# Mutating a minibinder against a DUF2634 domain-containing protein

The target, a DUF2634 domain-containing protein or one domain of it: MIYADFSYYKDTYCGEMAEGDFKRLSRSASAYLDSVTLDRIPSVTDEKIKEKVREACCAVADALLRKEQRDGIAAESNDGVSVTYVTTSETNANERRLYQVVVLYLGNTGLLYRGVE

The starting binder, 72 residues long: QQHKGSSGKSSKIIEILLKIIAEIMRRMMRRQLKRNLKYMPGEEDEEEIEEVIAMPAKPMIRRMKKKLLKLQ

In silico complex, binder last:
């Protein structure tokens, strides 16, 4: 399920990504949200939480675009051999930043596991 | 200069309000992240926190600017 469409992204969220990029990255963002929420989003009935999910989807899509732009710059510097030089530390940092973006919107919703329960 | 008017004063007020709102938003986002980092393995990193909040702050400020301009 895709949690935000381009109309919402452009007109409500006020994002700057082009429509083609957003349609692609919103799928990845929605899959990420399903992963970190353990597929709980479809059972949400609270409209305030649904709005936060739409915001989170847009924010994750923006973060994914920024990551691609950074990876593109690295590839140009390394003559296209960037995959072999991405460290485990850099990969973990990128994943941590992405999760933290979700926390900004969903941290108080109960959708995220933090351990017990 | 010959096109100065009362709208120049209103635009300055909007810019001041946006700066205040932006600072409040950043403080709220920092607080949210720090609260959640207490339950995660690893250390607090102030530079990482600032990097994470910078991207979401931009569209939030754009939304608020849009709303403020409609009130004029």
């Amino acid at each position: 399920m895709i949690y935000a469409d381009f109309s919402y992204y452009k007109d409500t969220y006020c994002g700057e990504m082009a429509e083609g990029d957003f349609k692609r990255l919103s799928r990845s963002a929605s899959a990420y949200l399903d992963s970190v929420t353990l597929d709980r989003i479809p059972s949400v009935t609270d409209e305030k939480i649904k709005e936060k999910v739409r915001e989170a989807c847009c924010a994750v899509a923006d973060a994914l675009l920024r990551k691609e732009q950074r990876d593109g710059i690295a590839a140009e510097s390394n003559d296209g051999v960037s995959v072999t030089y991405v460290t485990t530390s850099e990969t973990n940092a990128n994943e941590r930043r992405l999760y933290q973006v979700v926390v900004l919107y969903l941290g108080n919703t109960g959708l995220l596991y933090r351990g017990v329960e | 200069q010959q096109h100065k008017g009362s709208s120049g004063k209103s635009s300055k007020i909007i810019e001041i309000l946006l700066k205040i709102i932006a600072e409040i938003m950043r403080r709220m986002m920092r607080r949210q992240l720090k609260r959640n980092l207490k339950y995660m393995p690893g250390e607090e990193d102030e530079e990482e926190i600032e990097e994470v909040i910078a991207m979401p702050a931009k569209p939030m400020i754009r939304r608020m600017k849009k709303k403020l301009l409609k009130l004029q």

The target's site is mostly helical. A hydrophobic patch of Val101, Val103, Leu104 and Tyr105 is flanked by a cluster of arginines (66, 70, 96 and 97) and by an edge around Tyr13 and Cys14. The binder covers it with two helices.

All structures and binding changes here are computed predictions, not laboratory measurements. Each mutant is made from, and compared with, the parent sequence, meaning the best design so far.

## The edges of the site

Q: Binder Gln32, on helix 1, rests on target Val103 and Leu104 and hydrogen-bonds to Asn108 and the Val103 backbone. True or false: Q32L is predicted to outperform the parent sequence.

A: False, it is predicted to underperform. No reliable pose emerges, perhaps because leucine's side chain cannot form those hydrogen bonds.

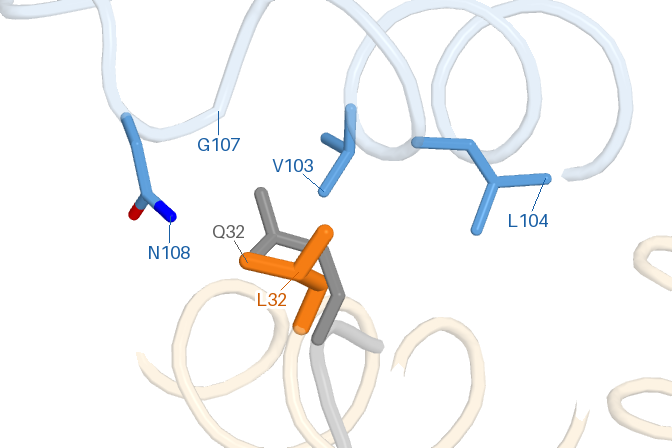
Q32L beside target Val103, Leu104 and Asn108, with the old side chain gray, the new one orange and target residues blue. Only one of the repeated predictions is pictured each time, with dashes for its possible hydrogen bonds; a bond that most other predictions lack is treated as absent in the text.

Q: Binder Arg63, on helix 2, touches target Cys14 and forms a salt bridge with Glu55. Would R63Q be expected to lose grip?

A: No, its predicted grip tightens, and R63Q is kept. Gln63 lies against target Tyr13 and Cys14 and hydrogen-bonds to the Tyr13 backbone, a fit that apparently outweighs the lost salt bridge.

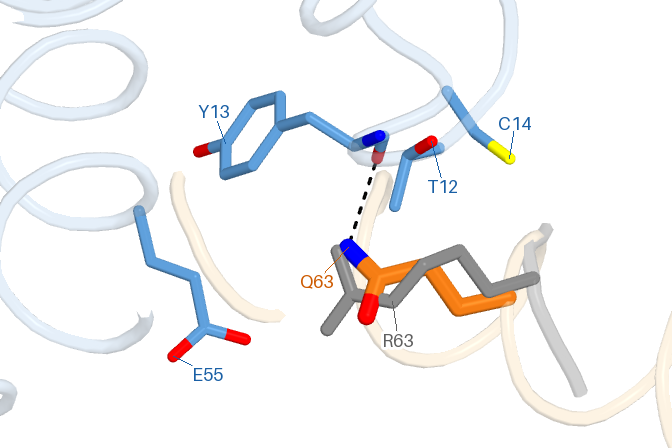
R63Q with target Tyr13, Cys14 and Glu55.

Q: Binder Leu33 meets target Gln100, Val103 and Leu104, while binder Asn36 touches target Val103 and binder Gln63 holds the Tyr13 edge. What does L33Y+N36E+Q63Y do to binding?

A: Predicted binding strength falls sharply, and the binder cannot be placed with confidence. The tyrosines may crowd the interface, but no single mutation can be blamed.

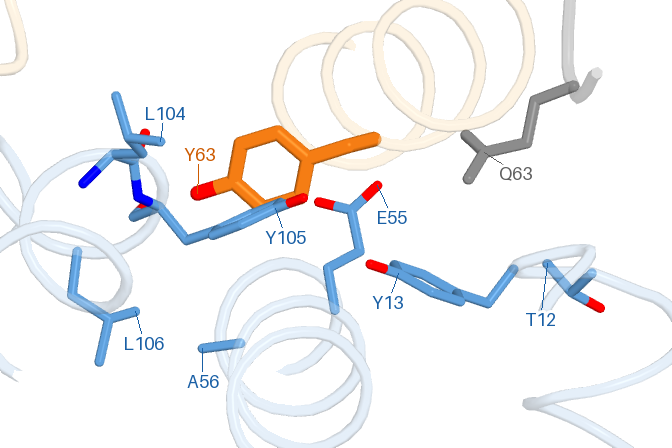
Q63Y near target Thr12, Tyr13 and Glu55, with the mutant laid onto the parent's pose.

## Helix 2 and the target's arginines

Q: Binder Glu48 and Glu51 form salt bridges with target Arg96 and Arg97, respectively. True or false: E48T+E51G is predicted to outbind the parent sequence.

A: False, it is expected to bind less well. Thr48 only grazes target Gln100, and Gly51 makes no lasting contact. The lost charge pairs probably matter, and glycine may also destabilize the helix.

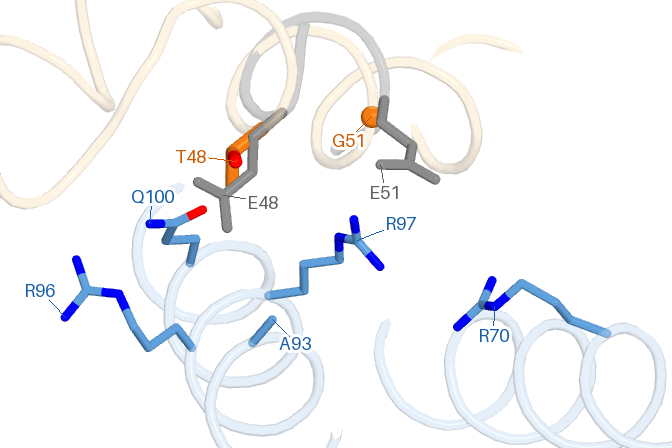
E48T+E51G with target Arg96, Arg97 and Gln100.

Q: Binder Arg62 pairs with target Glu16 and bonds to the Cys14 backbone, while binder Gln63 bonds to the target's Tyr13 backbone. Would R62Y+Q63Y lose grip?

A: Yes, its modelled grip loosens greatly, leaving no dependable pose. Two bulky rings likely cannot reproduce these polar contacts.

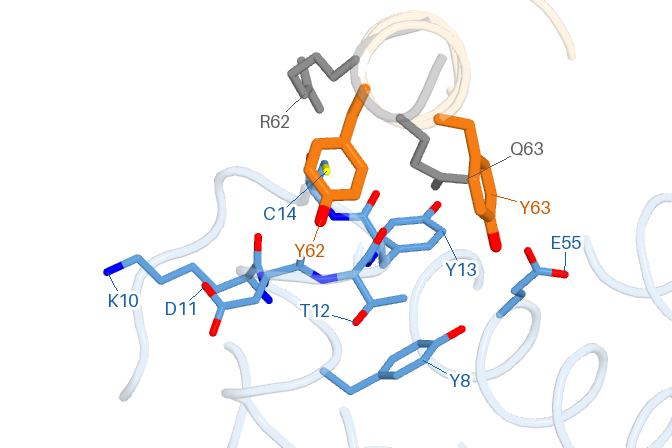
R62Y+Q63Y laid onto the parent's pose, near target Thr12, Tyr13 and Cys14.

Q: Binder Met55 leans on target Asp62 and Arg66. What is the impact of M55I?

A: Predicted binding strength increases, and M55I is carried forward. Ile55 sits against target Ala63 and Arg66, where a shorter, less flexible side chain may fit more snugly.

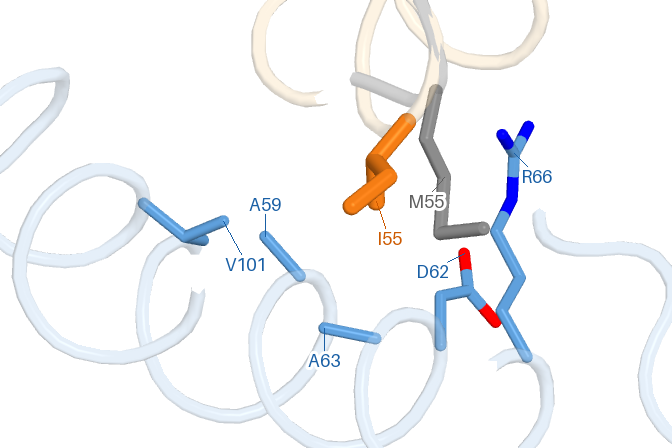
M55I with target Asp62, Ala63 and Arg66.

Q: Binder Val52 sits among target Arg97, Gln100 and Val101. True or false: V52E is predicted to beat the parent sequence.

A: False, it is predicted to do far worse, with no trustworthy pose. Despite the nearby arginine, this spot seems to need nonpolar packing, and burying a charge is costly.

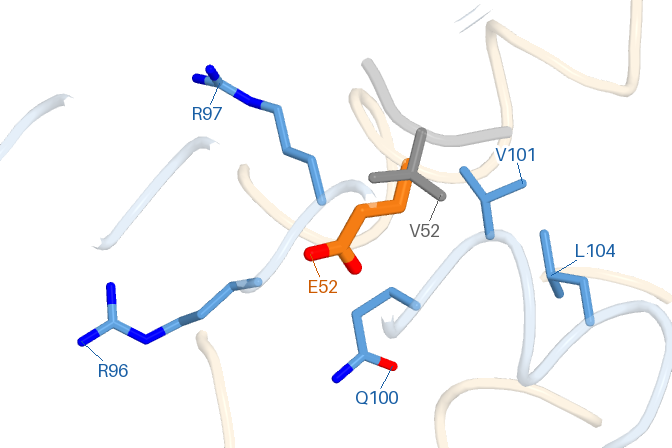
V52E with target Arg97, Gln100 and Val101.

Q: Binder Glu48 pairs with target Arg96, and binder Glu51 with target Arg70 and Arg97. Would E48Y+E51Y lose grip?

A: Yes, its predicted grip is much looser. Tyr48 spreads over target Ala93, Arg96, Arg97 and Gln100, while Tyr51 touches target Arg66 and Arg97 and hydrogen-bonds to Arg70. Added packing apparently cannot replace charge pairing.

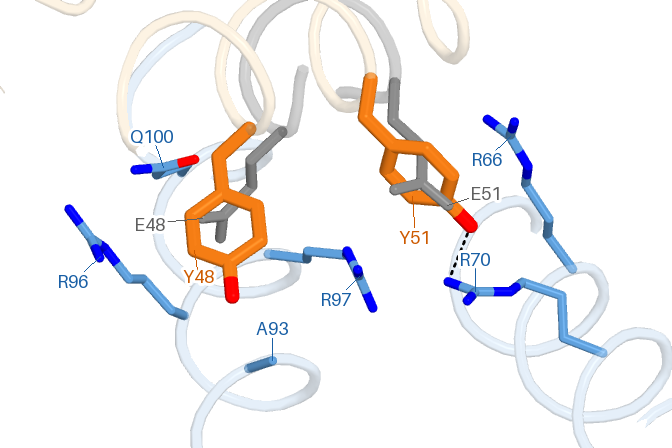
E48Y+E51Y with target Arg66, Arg70, Arg96 and Arg97.

Q: Binder Glu48 pairs with target Arg96, binder Pro56 covers target Leu104 and Tyr105, and binder Pro59 meets target Tyr13. How does E48Q+P56M+P59K affect binding?

A: Computed binding strength drops steeply. Met56 and Lys59 keep the prolines' partners, while Gln48 trades the salt bridge for contact with target Ala93 and Arg97, including a bond to the Ala93 backbone. Binder Ile55 loses target Ala63, so the helix may sit differently.

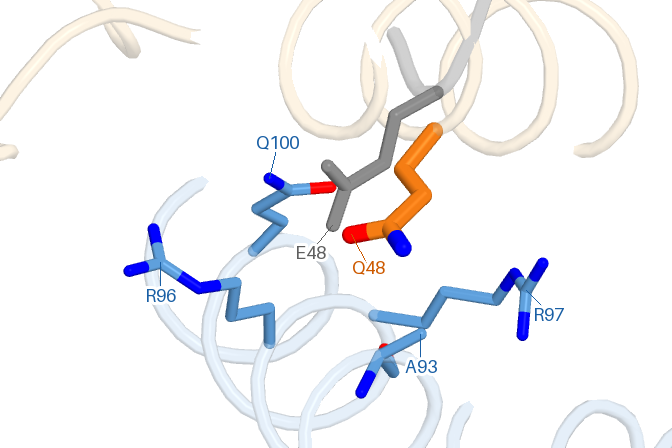
E48Q with target Ala93, Arg96 and Arg97.

## The Tyr13 edge, the binder's loop and the hydrophobic patch

Q: Binder Gln63 rests on target Tyr13 and Cys14 and bonds to the Tyr13 backbone. True or false: Q63T is predicted to outperform the parent sequence.

A: False, it is predicted to fall far behind. Thr63 bonds to the backbone of target Thr12 and Tyr13 but loses the packing, suggesting that hydrogen bonds alone are insufficient here.

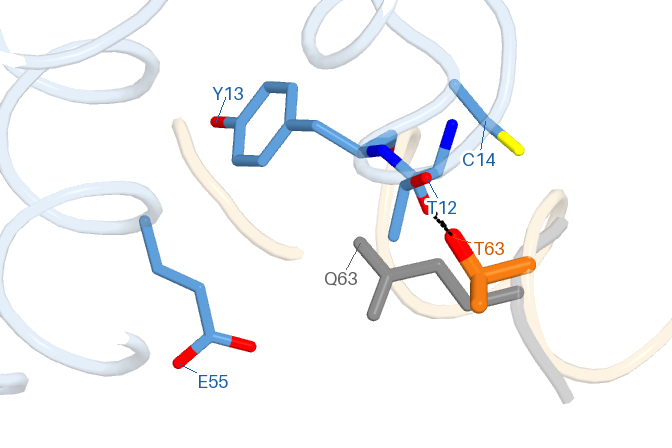
Q63T with target Thr12, Tyr13 and Cys14.

Q: Binder Pro41, in the loop between the helices, has no regular target partner. Would P41S lose grip?

A: No, its predicted grip stays about the same. Serine also stays clear of the target, and the mutation is not kept.

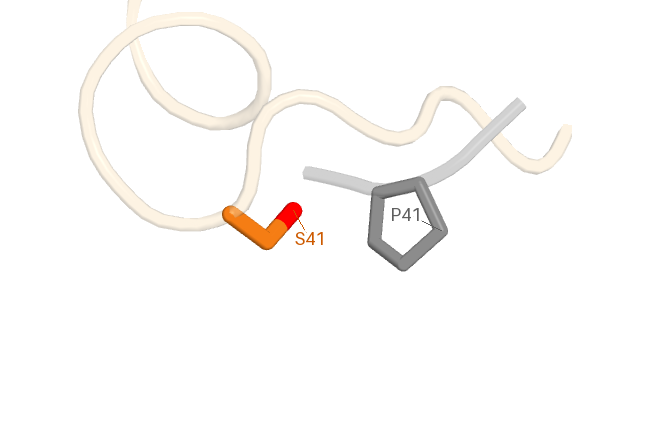
P41S, with the old binder laid onto the new pose and no target residue close enough to draw.

Q: Binder Gln32 bonds to the target's Val103 backbone, binder Leu37 touches target Tyr99 and Gln100, and binder Pro56 covers target Leu104 and Tyr105. What is the effect of Q32P+L37Q+P56V?

A: Predicted binding strength decreases greatly, and the pose is uncertain. Proline lacks glutamine's hydrogen-bonding group and may kink helix 1, though this mutant cannot separate the mutations' effects.

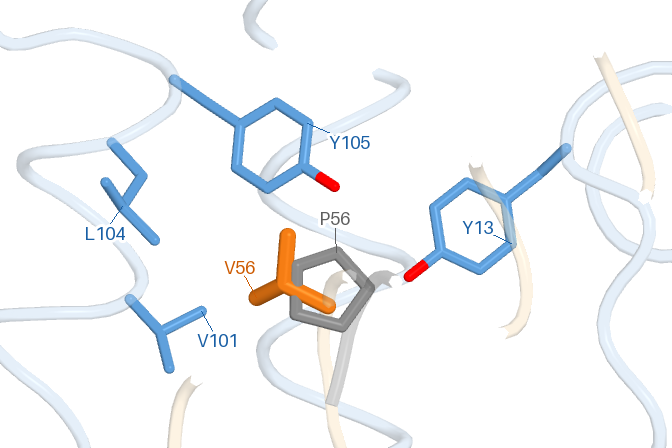
P56V with target Val101, Leu104 and Tyr105.

Q: Binder Gln63 still holds target Tyr13 and Cys14. True or false: Q63Y alone is predicted to outdo the parent sequence.

A: False, its predicted binding is far weaker. Tyr63 touches target Thr12 and Cys14 but neither bonds to nor rests on Tyr13. This loss may also have hurt the earlier mutants carrying Q63Y.

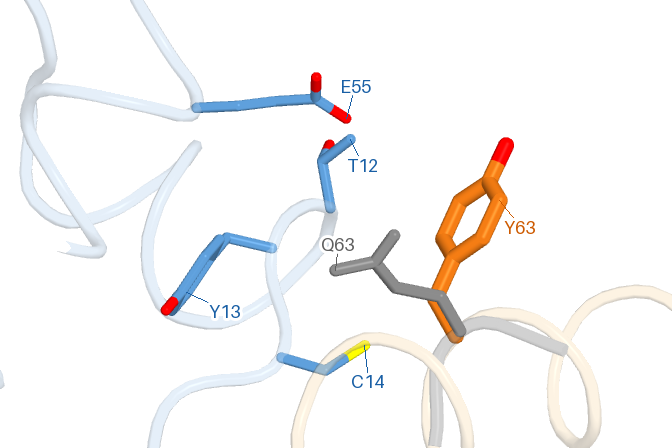
Q63Y with target Thr12, Tyr13 and Cys14.

Q: Binder Pro56 covers target Leu104 and Tyr105, while binder Lys66 touches target Cys14 and bonds to the Asp11 backbone. Would P56L+K66Y lose grip?

A: Yes, its computed grip loosens. Leu56 adds target Ala59, Tyr66 keeps only target Cys14, and binder Glu51 gains a salt bridge to target Arg66. Binder positions 32 and 66 both lose their bonds to the target backbone, which may outweigh the gains.

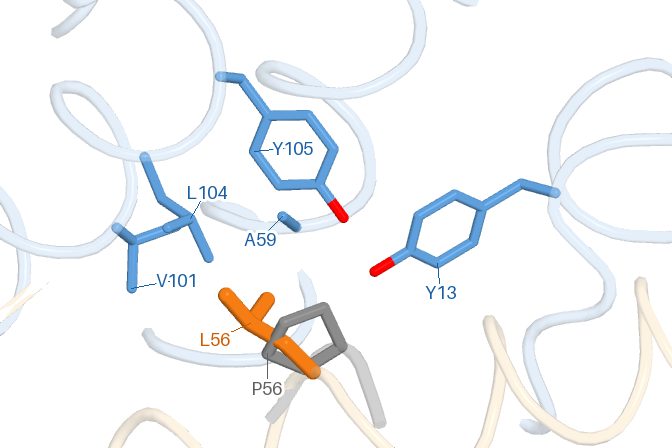
P56L with target Ala59, Leu104 and Tyr105.

Q: On helix 2, binder Asp45 has no lasting partner, while Pro56 lies on target Leu104 and Tyr105. How does D45E+P56V change binding?

A: Predicted binding strength increases, and both mutations are kept. Glu45 stays unengaged, Val56 adds target Val101, and binder Glu51 gains a salt bridge to target Arg66. Valine plausibly fills the patch better, although it is not tested alone.

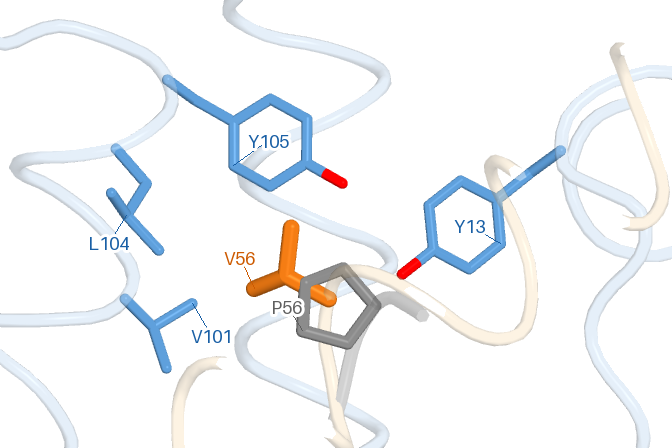
P56V with target Tyr13, Val101, Leu104 and Tyr105.

## The flanks and outer surface

Q: Binder Leu37 grazes target Gln100, binder Glu51 pairs with target Arg66, Arg70 and Arg97, and binder Gln63 holds the Tyr13 edge. True or false: L37I+E51M+Q63N is predicted to outperform the parent sequence.

A: False, it is predicted to underperform badly. Ile37 changes little, but Met51 touches target Arg97 without any salt bridge, and Asn63 shifts its backbone bond from target Tyr13 to Thr12. Either change could contribute.

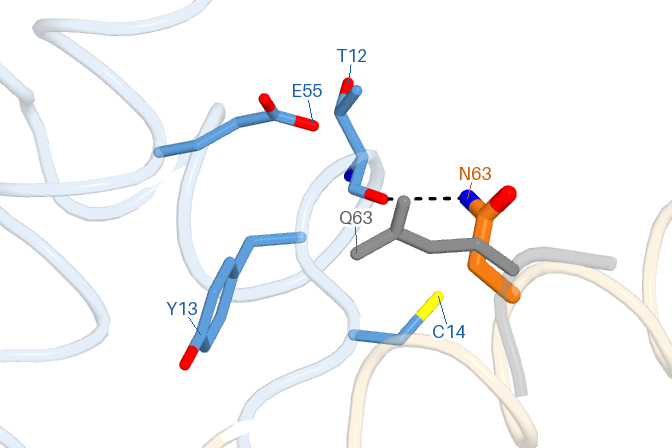
Q63N with target Thr12, Tyr13 and Cys14.

Q: Binder His3, in the N-terminal tail, makes no consistent target contact. Would H3N lose grip?

A: No, its modelled grip is essentially unchanged. Asn3 finds no partner either, and the parent sequence stands.

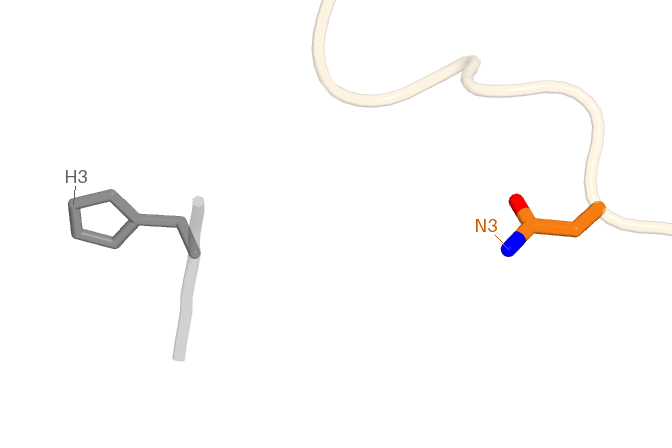
H3N, with the old binder laid onto the new pose and no target residue close enough to draw.

Q: Binder Ile13 on helix 1, Lys38 in the loop and Ala54 on helix 2 all lack stable target contacts. What is the impact of I13Q+K38G+A54E?

A: Predicted binding strength increases, and all three are kept. Only Glu54 reaches the target, brushing Arg66, while binder Glu48 gains contact with target Ala93. Extra negative charge near the arginines may help, but these contacts do not fully explain the gain.

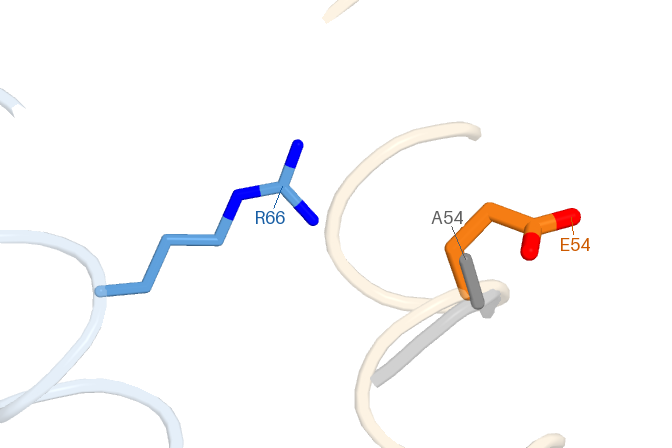
A54E with target Arg66.

## The whole interface

The best design carries I13Q+K38G+D45E+A54E+M55I+P56V+R63Q. It is predicted to bind far better than the start, with a confidently modelled interface.

Its sequence: QQHKGSSGKSSKQIEILLKIIAEIMRRMMRRQLKRNLGYMPGEEEEEEIEEVIEIVAKPMIRQMKKKLLKLQ

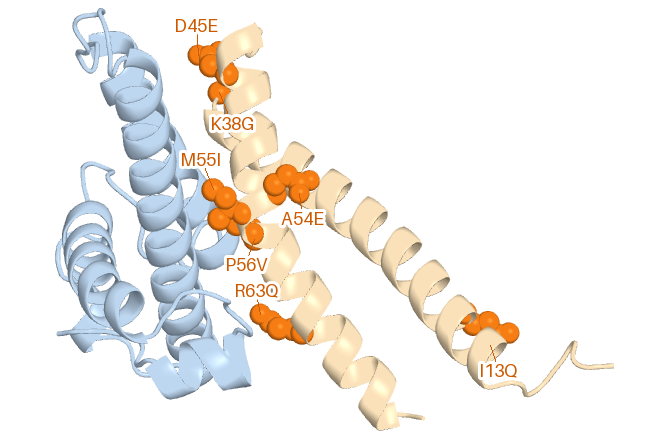
The final complex, with the target pale blue, the binder pale orange and side chains that differ from the start as orange spheres.

The predictions favor a compact nonpolar center. Binder Val52 and Val56 cover the target's hydrophobic patch alongside binder Met29, Leu33 and Met60, while Ile55 fits against target Ala63 and Arg66.

Around that center, they favor glutamates at binder positions 48 and 51, facing the target's arginines, and long polar side chains that reach the target's backbone. Binder Gln32 and Gln63 have support from single mutations, whereas Arg62 and Lys66 are tested only in combinations.

The changes to avoid are a charge at binder position 52, leucine at 32, threonine or tyrosine at 63, and replacing the glutamate pair with neutral residues, even ones that touch more of the target.